# Editing a minibinder against UPF0102 protein CEE37_08150

The target is the bacterial UPF0102 protein CEE37_08150.

Target sequence: MNPSTRDIGNEAEGQAAQYLQNKGYRIIVRNYRIRFAEIDIIAQKDDVLVFCEVKSSRFSGESHPEIRVGHKKQIKIAKCAQSFLVENRPSFDSCRFDIISVKLVRGETVVEHFENAFWPPDGWDD

Starting binder: MVTERELRAAFQQYLMAKAQAEAVRNSEDAGSPDVRALLRQLEANEKRLKEEYRRVYRRYEAERR

Computed backbone of the complex, before any changes:
Amino acid sequence: MNPSTRDIGNEAEGQAAQYLQNKGYRIIVRNYRIRFAEIDIIAQKDDVLVFCEVKSSRFSGESHPEIRVGHKKQIKIAKCAQSFLVENRPSFDSCRFDIISVKLVRGETVVEHFENAFWPPDGWDD
Amino acid sequence: MVTERELRAAFQQYLMAKAQAEAVRNSEDAGSPDVRALLRQLEANEKRLKEEYRRVYRRYEAERR
């Protein structure tokens, strides 16, 4: 079977998880799902709970991948984060939503971490 | 002007209050009088923080138009 878009995304997610671990984050869970939403990585460092979206780009030489998360996806991620908090009752002092960009540049994997990348809009829980 | 830090704090407070109320609402003891009284307090707090987050978010957005 030929590699799929899912296989490519799974590789990038693994690279993001390894990046976070190397930076001292504890990976709590990957691919946490509810019916209509998923969070790619949930991690924690220093009592900060982090909900991560992983973005990948395969375009060598492209200067400008989109790293924003649209409103609909922000809402889905927020609902998924709420479900995680209810179900798992983690201990934490604060939380945030990050984006991790994984790019291939001249044959090298480049990881960029954008802390506090978005906040769910008002009405996210309606 | 609303800062990103203020927006984060408002969201965090609301999300935590919402999760706390939901956890109690789903508890085995949810029908007892003491738990119902606690839940009313938690739901009032959740509502207040939802309104605060909504106000902060809309202000943050408006200031960056």

All structures and rankings here come from computed predictions, not from measurements of binding.

## A to I at position 23

Binder A23, in the first helix, just grazes target R89, so what does isoleucine do there?

The design ranks higher and becomes the running best. I23 packs against target V86 and R89, probably filling space that alanine leaves empty.

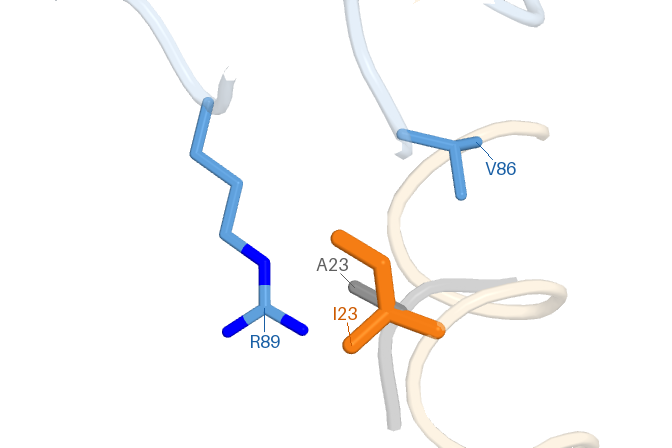
A to I at position 23 near V86 and R89, with the old side chain gray, the new one orange and target residues blue. The close-ups each come from a single predicted structure, whose polar contacts are dashed; only those that persist from model to model count as bonds in the text.

## F to Q at position 11, K to A at position 18

Binder F11 rests on target F97, P120 and W124, while K18 touches Q82 and W124 and forms a salt bridge with D125. What if they become glutamine and alanine?

The pair ranks far below the running best, with no reliable predicted pose. Losing the aromatic packing, the charge pairing or both could be responsible.

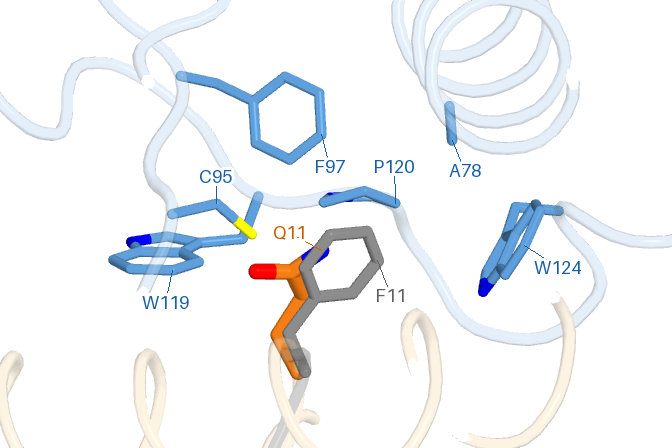
F to Q at position 11, with target F97, W119, P120 and W124.

## K to E at position 18

What happens when binder K18, the partner of target D125, has its charge reversed?

This is predicted to destabilize the complex. E18 still touches target Q82 but loses W124 and sits near the equally negative D125. Repulsion likely replaces attraction.

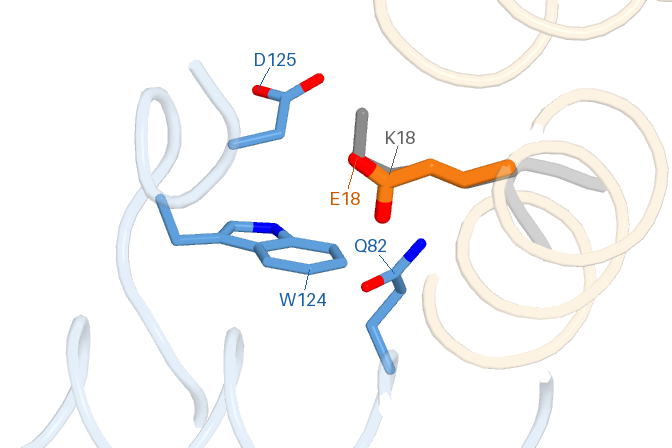
K to E at position 18, with target Q82, W124 and D125.

## E to A at position 4

Binder E4 leans on target W119, so how does alanine compare?

The ranking is essentially unchanged, and E4 stays. A4 also touches W119, suggesting that the acidic group contributes little.

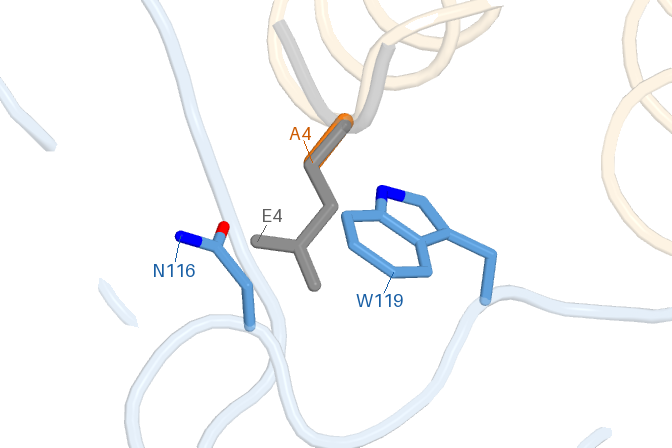
E to A at position 4, with target N116 and W119.

## R to Q at position 8, Y to F at position 60

Binder R8 lies against target C95 and the positively charged R96, and Y60, in the second helix, brushes W119. How do glutamine and phenylalanine fare?

Together they rank higher, and both carry forward. Q8 hydrogen-bonds to the target's C95 backbone, while F60 makes no consistent contact. Removing a positive charge near R96 may help, but this step cannot separate the edits.

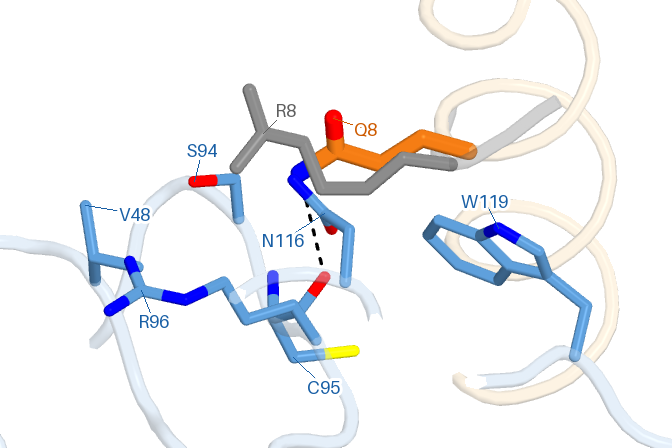
R to Q at position 8, with target C95, R96 and W119.

## L to Q at position 7

What does polar glutamine do in place of binder L7, which packs on target W119?

It ranks lower than the running best. Q7 still reaches W119, but an amide is probably a poorer partner for that ring than leucine's hydrocarbon.

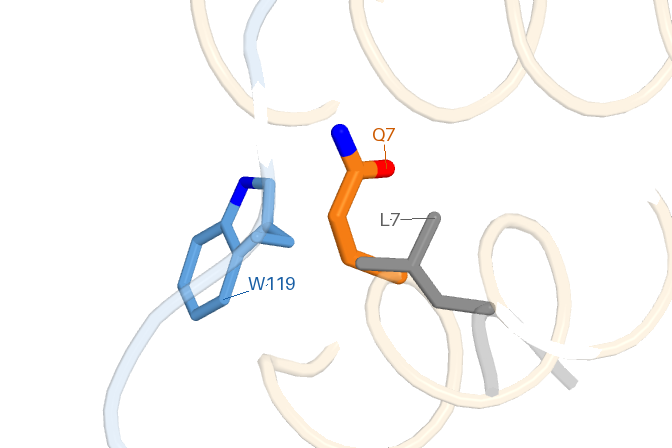
L to Q at position 7, with target W119.

## A to L at position 19, Y to A at position 57

Binder A19 lightly touches target Q82, L85 and V86, and Y57 lies against P121 and D122. What follows when the first grows and the second shrinks?

The design ranks much lower, and its placement becomes uncertain. Leucine might crowd the target's helix, or alanine might leave its loop unsupported.

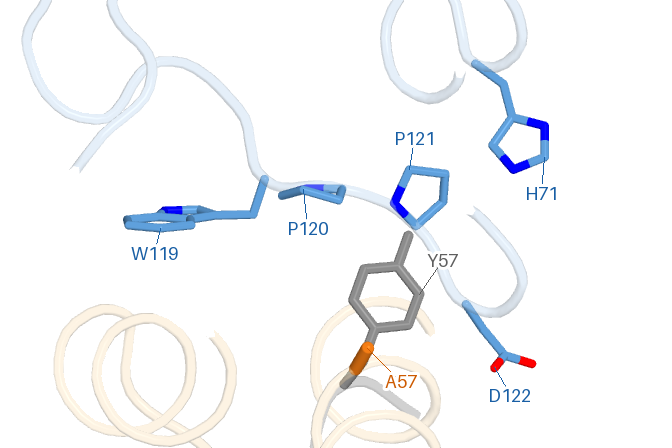
Y to A at position 57, with target P120, P121 and D122.

## Y to W at position 14, I to L at position 23

Binder Y14 packs on target W124 and D125 and hydrogen-bonds to the latter, while I23 meets V86 and R89. How do tryptophan and leucine compare?

They rank far lower. Both keep the same neighbors, but the hydrogen bond disappears, as does packing of binder Y57 and R58 on target D122. The larger ring may disturb this loop, though leucine could share the blame.

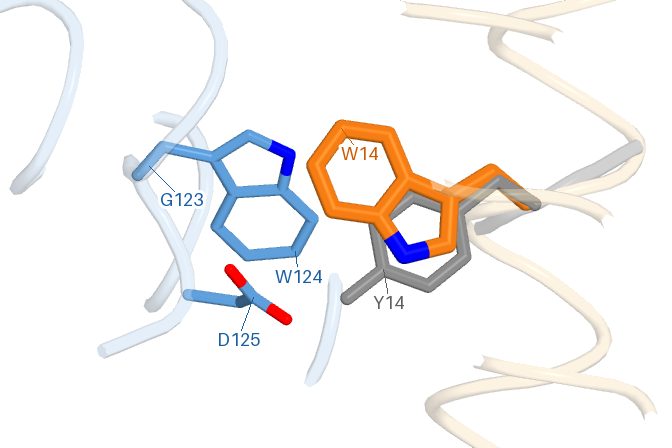
Y to W at position 14, with target W124 and D125.

## E to N at position 4

In the running best, binder E4 only skims target W119. What does asparagine change?

The design ranks about level and is not adopted. N4 is just as marginal a contact, again suggesting a tolerant position.

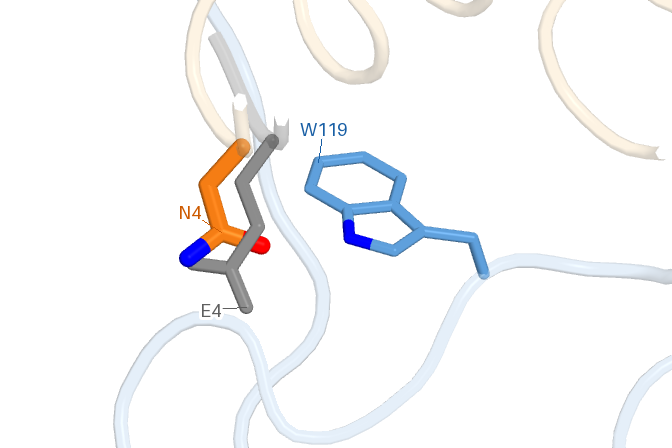
E to N at position 4, with target W119.

## L to P at position 7, L to R at position 15

Binder L7 covers target W119, and L15 nestles against Q82, L85 and W124. What happens with proline and arginine?

The ranking falls sharply, with no dependable pose. Proline tends to break helices, and arginine would bring charge into a largely nonpolar patch, so either could explain it.

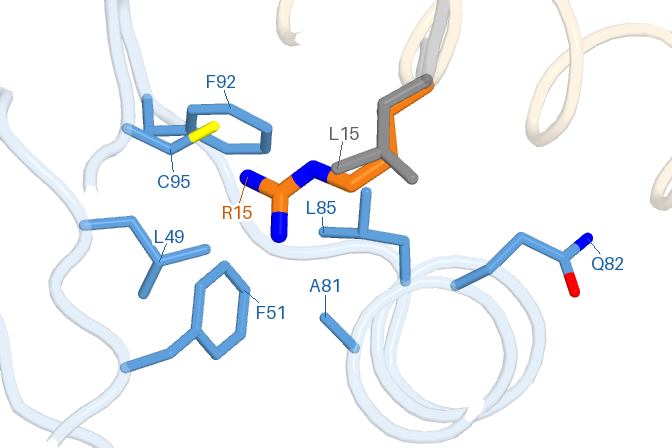
L to R at position 15, laid onto the earlier design's pose, with target F51, Q82, L85 and F92.

## Q to R at position 8, A to P at position 62

Binder Q8 hydrogen-bonds to the target's C95 backbone, whereas A62 has no regular partner. What comes of restoring arginine and adding proline?

The combination is predicted to destabilize the complex. R8 packs on target C95 and W119 without the hydrogen bond, and P62 stays off the interface. The lost bond may matter, or proline may fray the second helix.

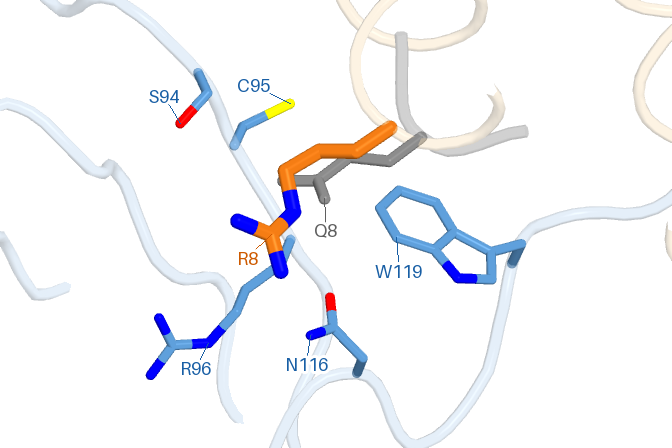
Q to R at position 8, with target C95, R96 and W119.

## L to F at position 7, K to R at position 50

Binder L7 contacts target W119, and K50 forms salt bridges with D125 and D126. How do larger residues of similar chemistry fare?

They rank lower. F7 stays on W119, but R50 hardly reaches D125. Binder K18 also loses its bridge to D125, although R54 gains one. This reshuffling may be the cost, but neither edit is tested alone.

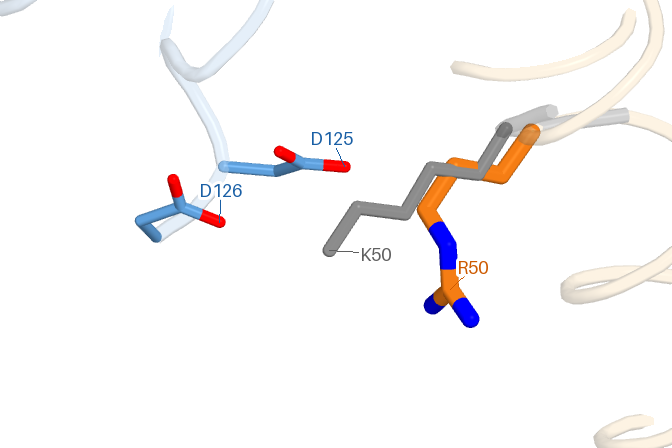
K to R at position 50, with target D125 and D126.

## M to F at position 16, K to H at position 18

Binder M16 rests on target F92, and K18 pairs with D125. What if both side chains become rings?

The design ranks far beneath the running best. F16 scarcely meets F92, and H18 keeps lysine's neighbors without its salt bridge. Histidine is mostly neutral, so this fits a need for positive charge at 18, though phenylalanine may also hurt.

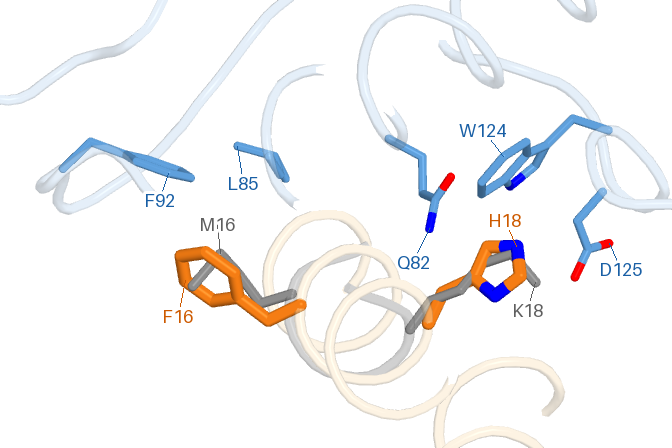
M to F at position 16 and K to H at position 18, with target F92, W124 and D125.

## M to K at position 16, Q to E at position 41

Binder M16 packs on target F92, while Q41 lies outside the interface. What do lysine and glutamate bring?

The pair is predicted to stabilize the complex and joins the running best. K16 keeps the F92 contact and hydrogen-bonds to the target's D93 backbone, a bond that binder Q12 gives up. E41 has no steady contact. Lysine's nonpolar stem and polar tip plausibly suit this loop, but the credit belongs to the pair.

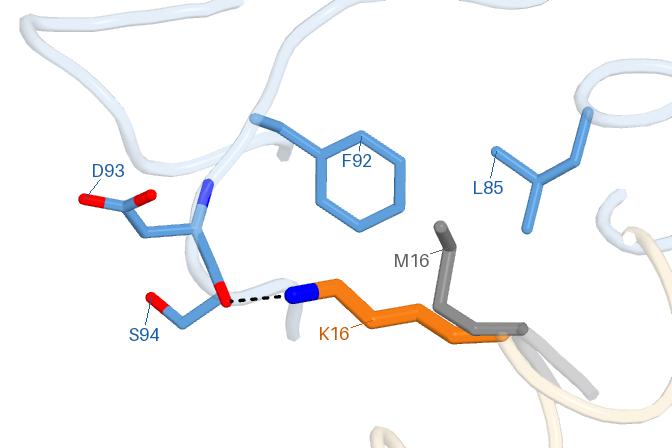
M to K at position 16, with target F92 and D93.

## Y to H at position 14

Binder Y14 touches target W124 and hydrogen-bonds to D125, so what does a smaller ring do?

It ranks higher and is carried forward. H14 packs against and hydrogen-bonds to W124, while binder K50 gains packing on D125. A compact polar ring may fit this loop better than tyrosine or tryptophan.

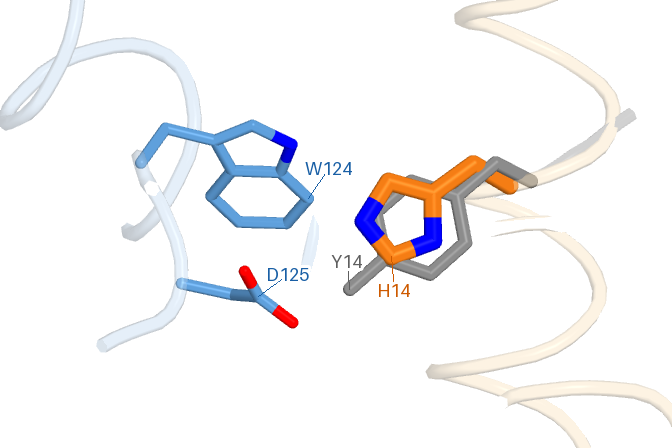
Y to H at position 14, with target W124 and D125.

## L to I at position 7, Q to T at position 12

Binder L7 sits on target W119, and Q12 touches S94 and hydrogen-bonds to the C95 backbone. How do isoleucine and threonine compare?

This design ranks higher and becomes the running best. Both new residues keep those contacts, and binder Q8 adds packing on target S94 and W119 and a hydrogen bond to S94. One or both edits may let the helix settle closer to the target's strand.

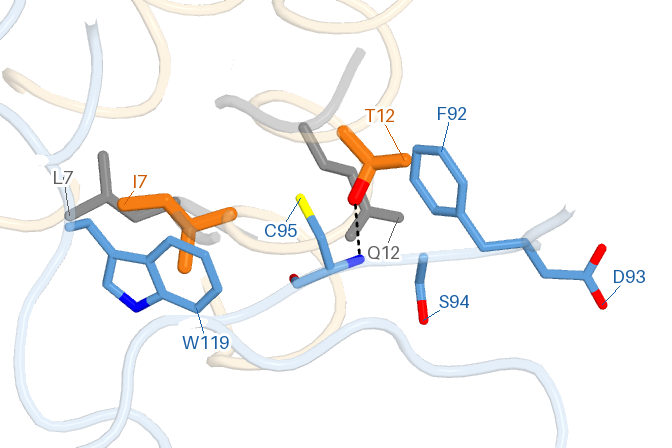
L to I at position 7 and Q to T at position 12, with target S94, C95 and W119.

## I to F at position 23, R to P at position 54

Binder I23 meets target V86 and R89, and R54 forms a salt bridge with D122. What do phenylalanine and proline do?

They rank far lower, and the prediction finds no convincing pose. Proline removes the charge and probably distorts the second helix, while phenylalanine may be too bulky.

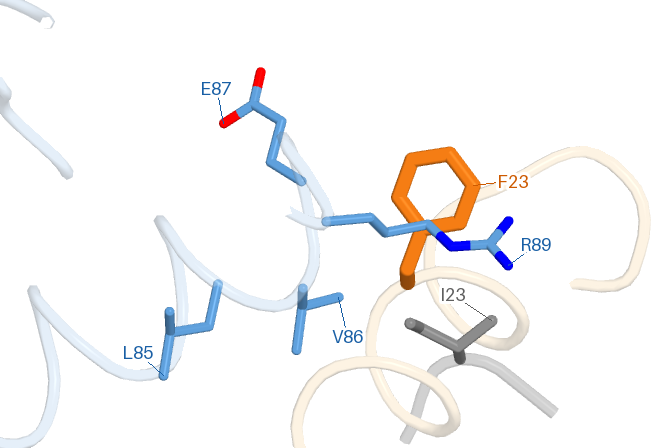
I to F at position 23, with target V86 and R89.

## Q to R at position 8, P to G at position 33

Binder Q8 now hydrogen-bonds to target S94 and the C95 backbone, while P33 has no lasting contact. How does arginine fare alongside glycine?

The ranking barely moves, so the running best stands. R8 trades those bonds for one to target N116, despite lying near R96, and G33 stays off the interface. Arginine's effect may depend on the surrounding edits, so it is not always a liability.

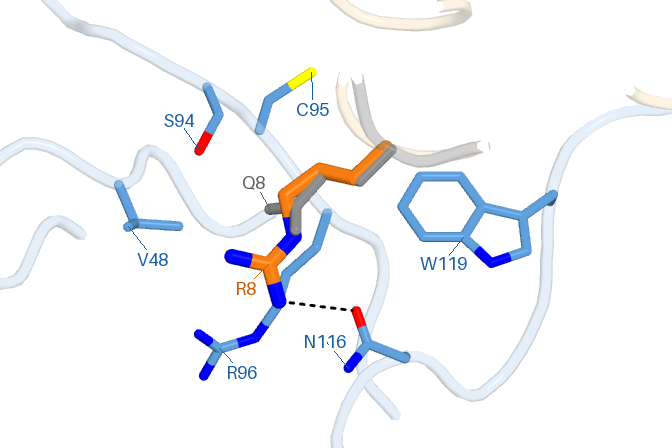
Q to R at position 8, with target S94, R96 and N116.

## Y to H at position 57, R to K at position 58

Binder Y57 lines target P120, P121 and D122, and R58 forms a salt bridge with D122. What changes with histidine and lysine?

The design ranks about the same and is not kept. H57 hydrogen-bonds to the target backbone at W119 and P120, while K58 loses steady contact. Gains and losses may cancel.

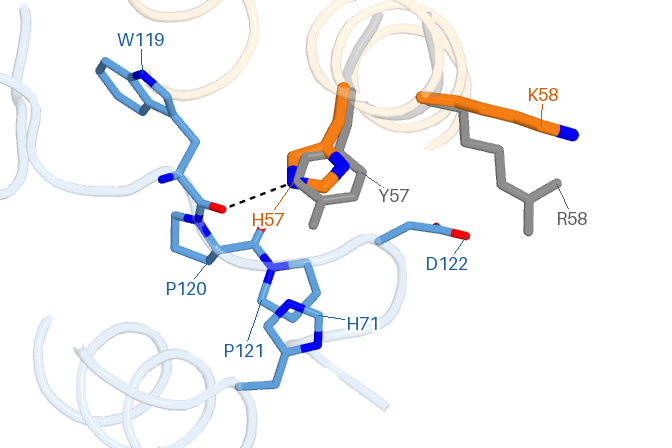
Y to H at position 57 and R to K at position 58, with target W119, P120 and D122.

## What the target favors

The best design overall is the running best from step 16. It ranks far above the start and has a confidently predicted interface. Its edits give the binder I7, Q8, T12, H14, K16, I23, E41 and F60.

Final binder: MVTEREIQAAFTQHLKAKAQAEIVRNSEDAGSPDVRALLRELEANEKRLKEEYRRVYRRFEAERR

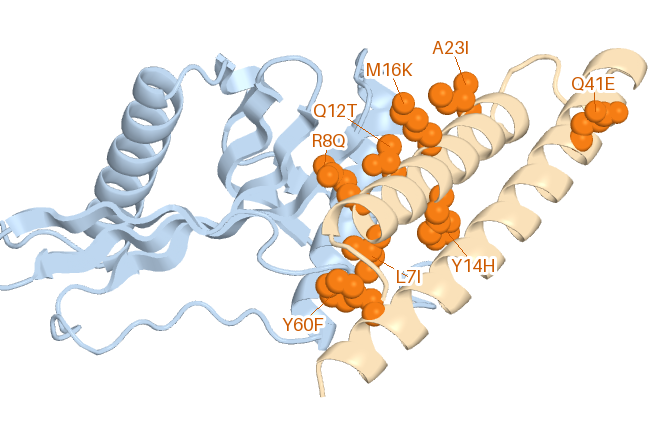
The final complex, with the target pale blue, the binder pale orange and side chains that differ from the start as orange spheres.

The predictions favor a nonpolar face on the binder's first helix: an aliphatic residue at 7 against target W119, F11 against F97, P120 and W124, L15 against L85 and W124, and isoleucine at 23 against V86 and R89. Beside this face, polar binder residues Q8, T12 and K16 hydrogen-bond to the target's stretch from F92 to C95, and compact H14 suits W124.

The target's acidic tail appears to want positive partners, with binder K18 and K50 at D125, and R54 at D122. A ring at binder position 57 lies along the target's prolines. Position 4 is tolerant, and the R58 salt bridge looks replaceable.

The predictions argue against negative charge at binder position 18 and glutamine at 7. Less certainly, because these edits come in pairs, they disfavor proline within the helices, polar residues at 11 and 15, and added bulk at 14 and 19.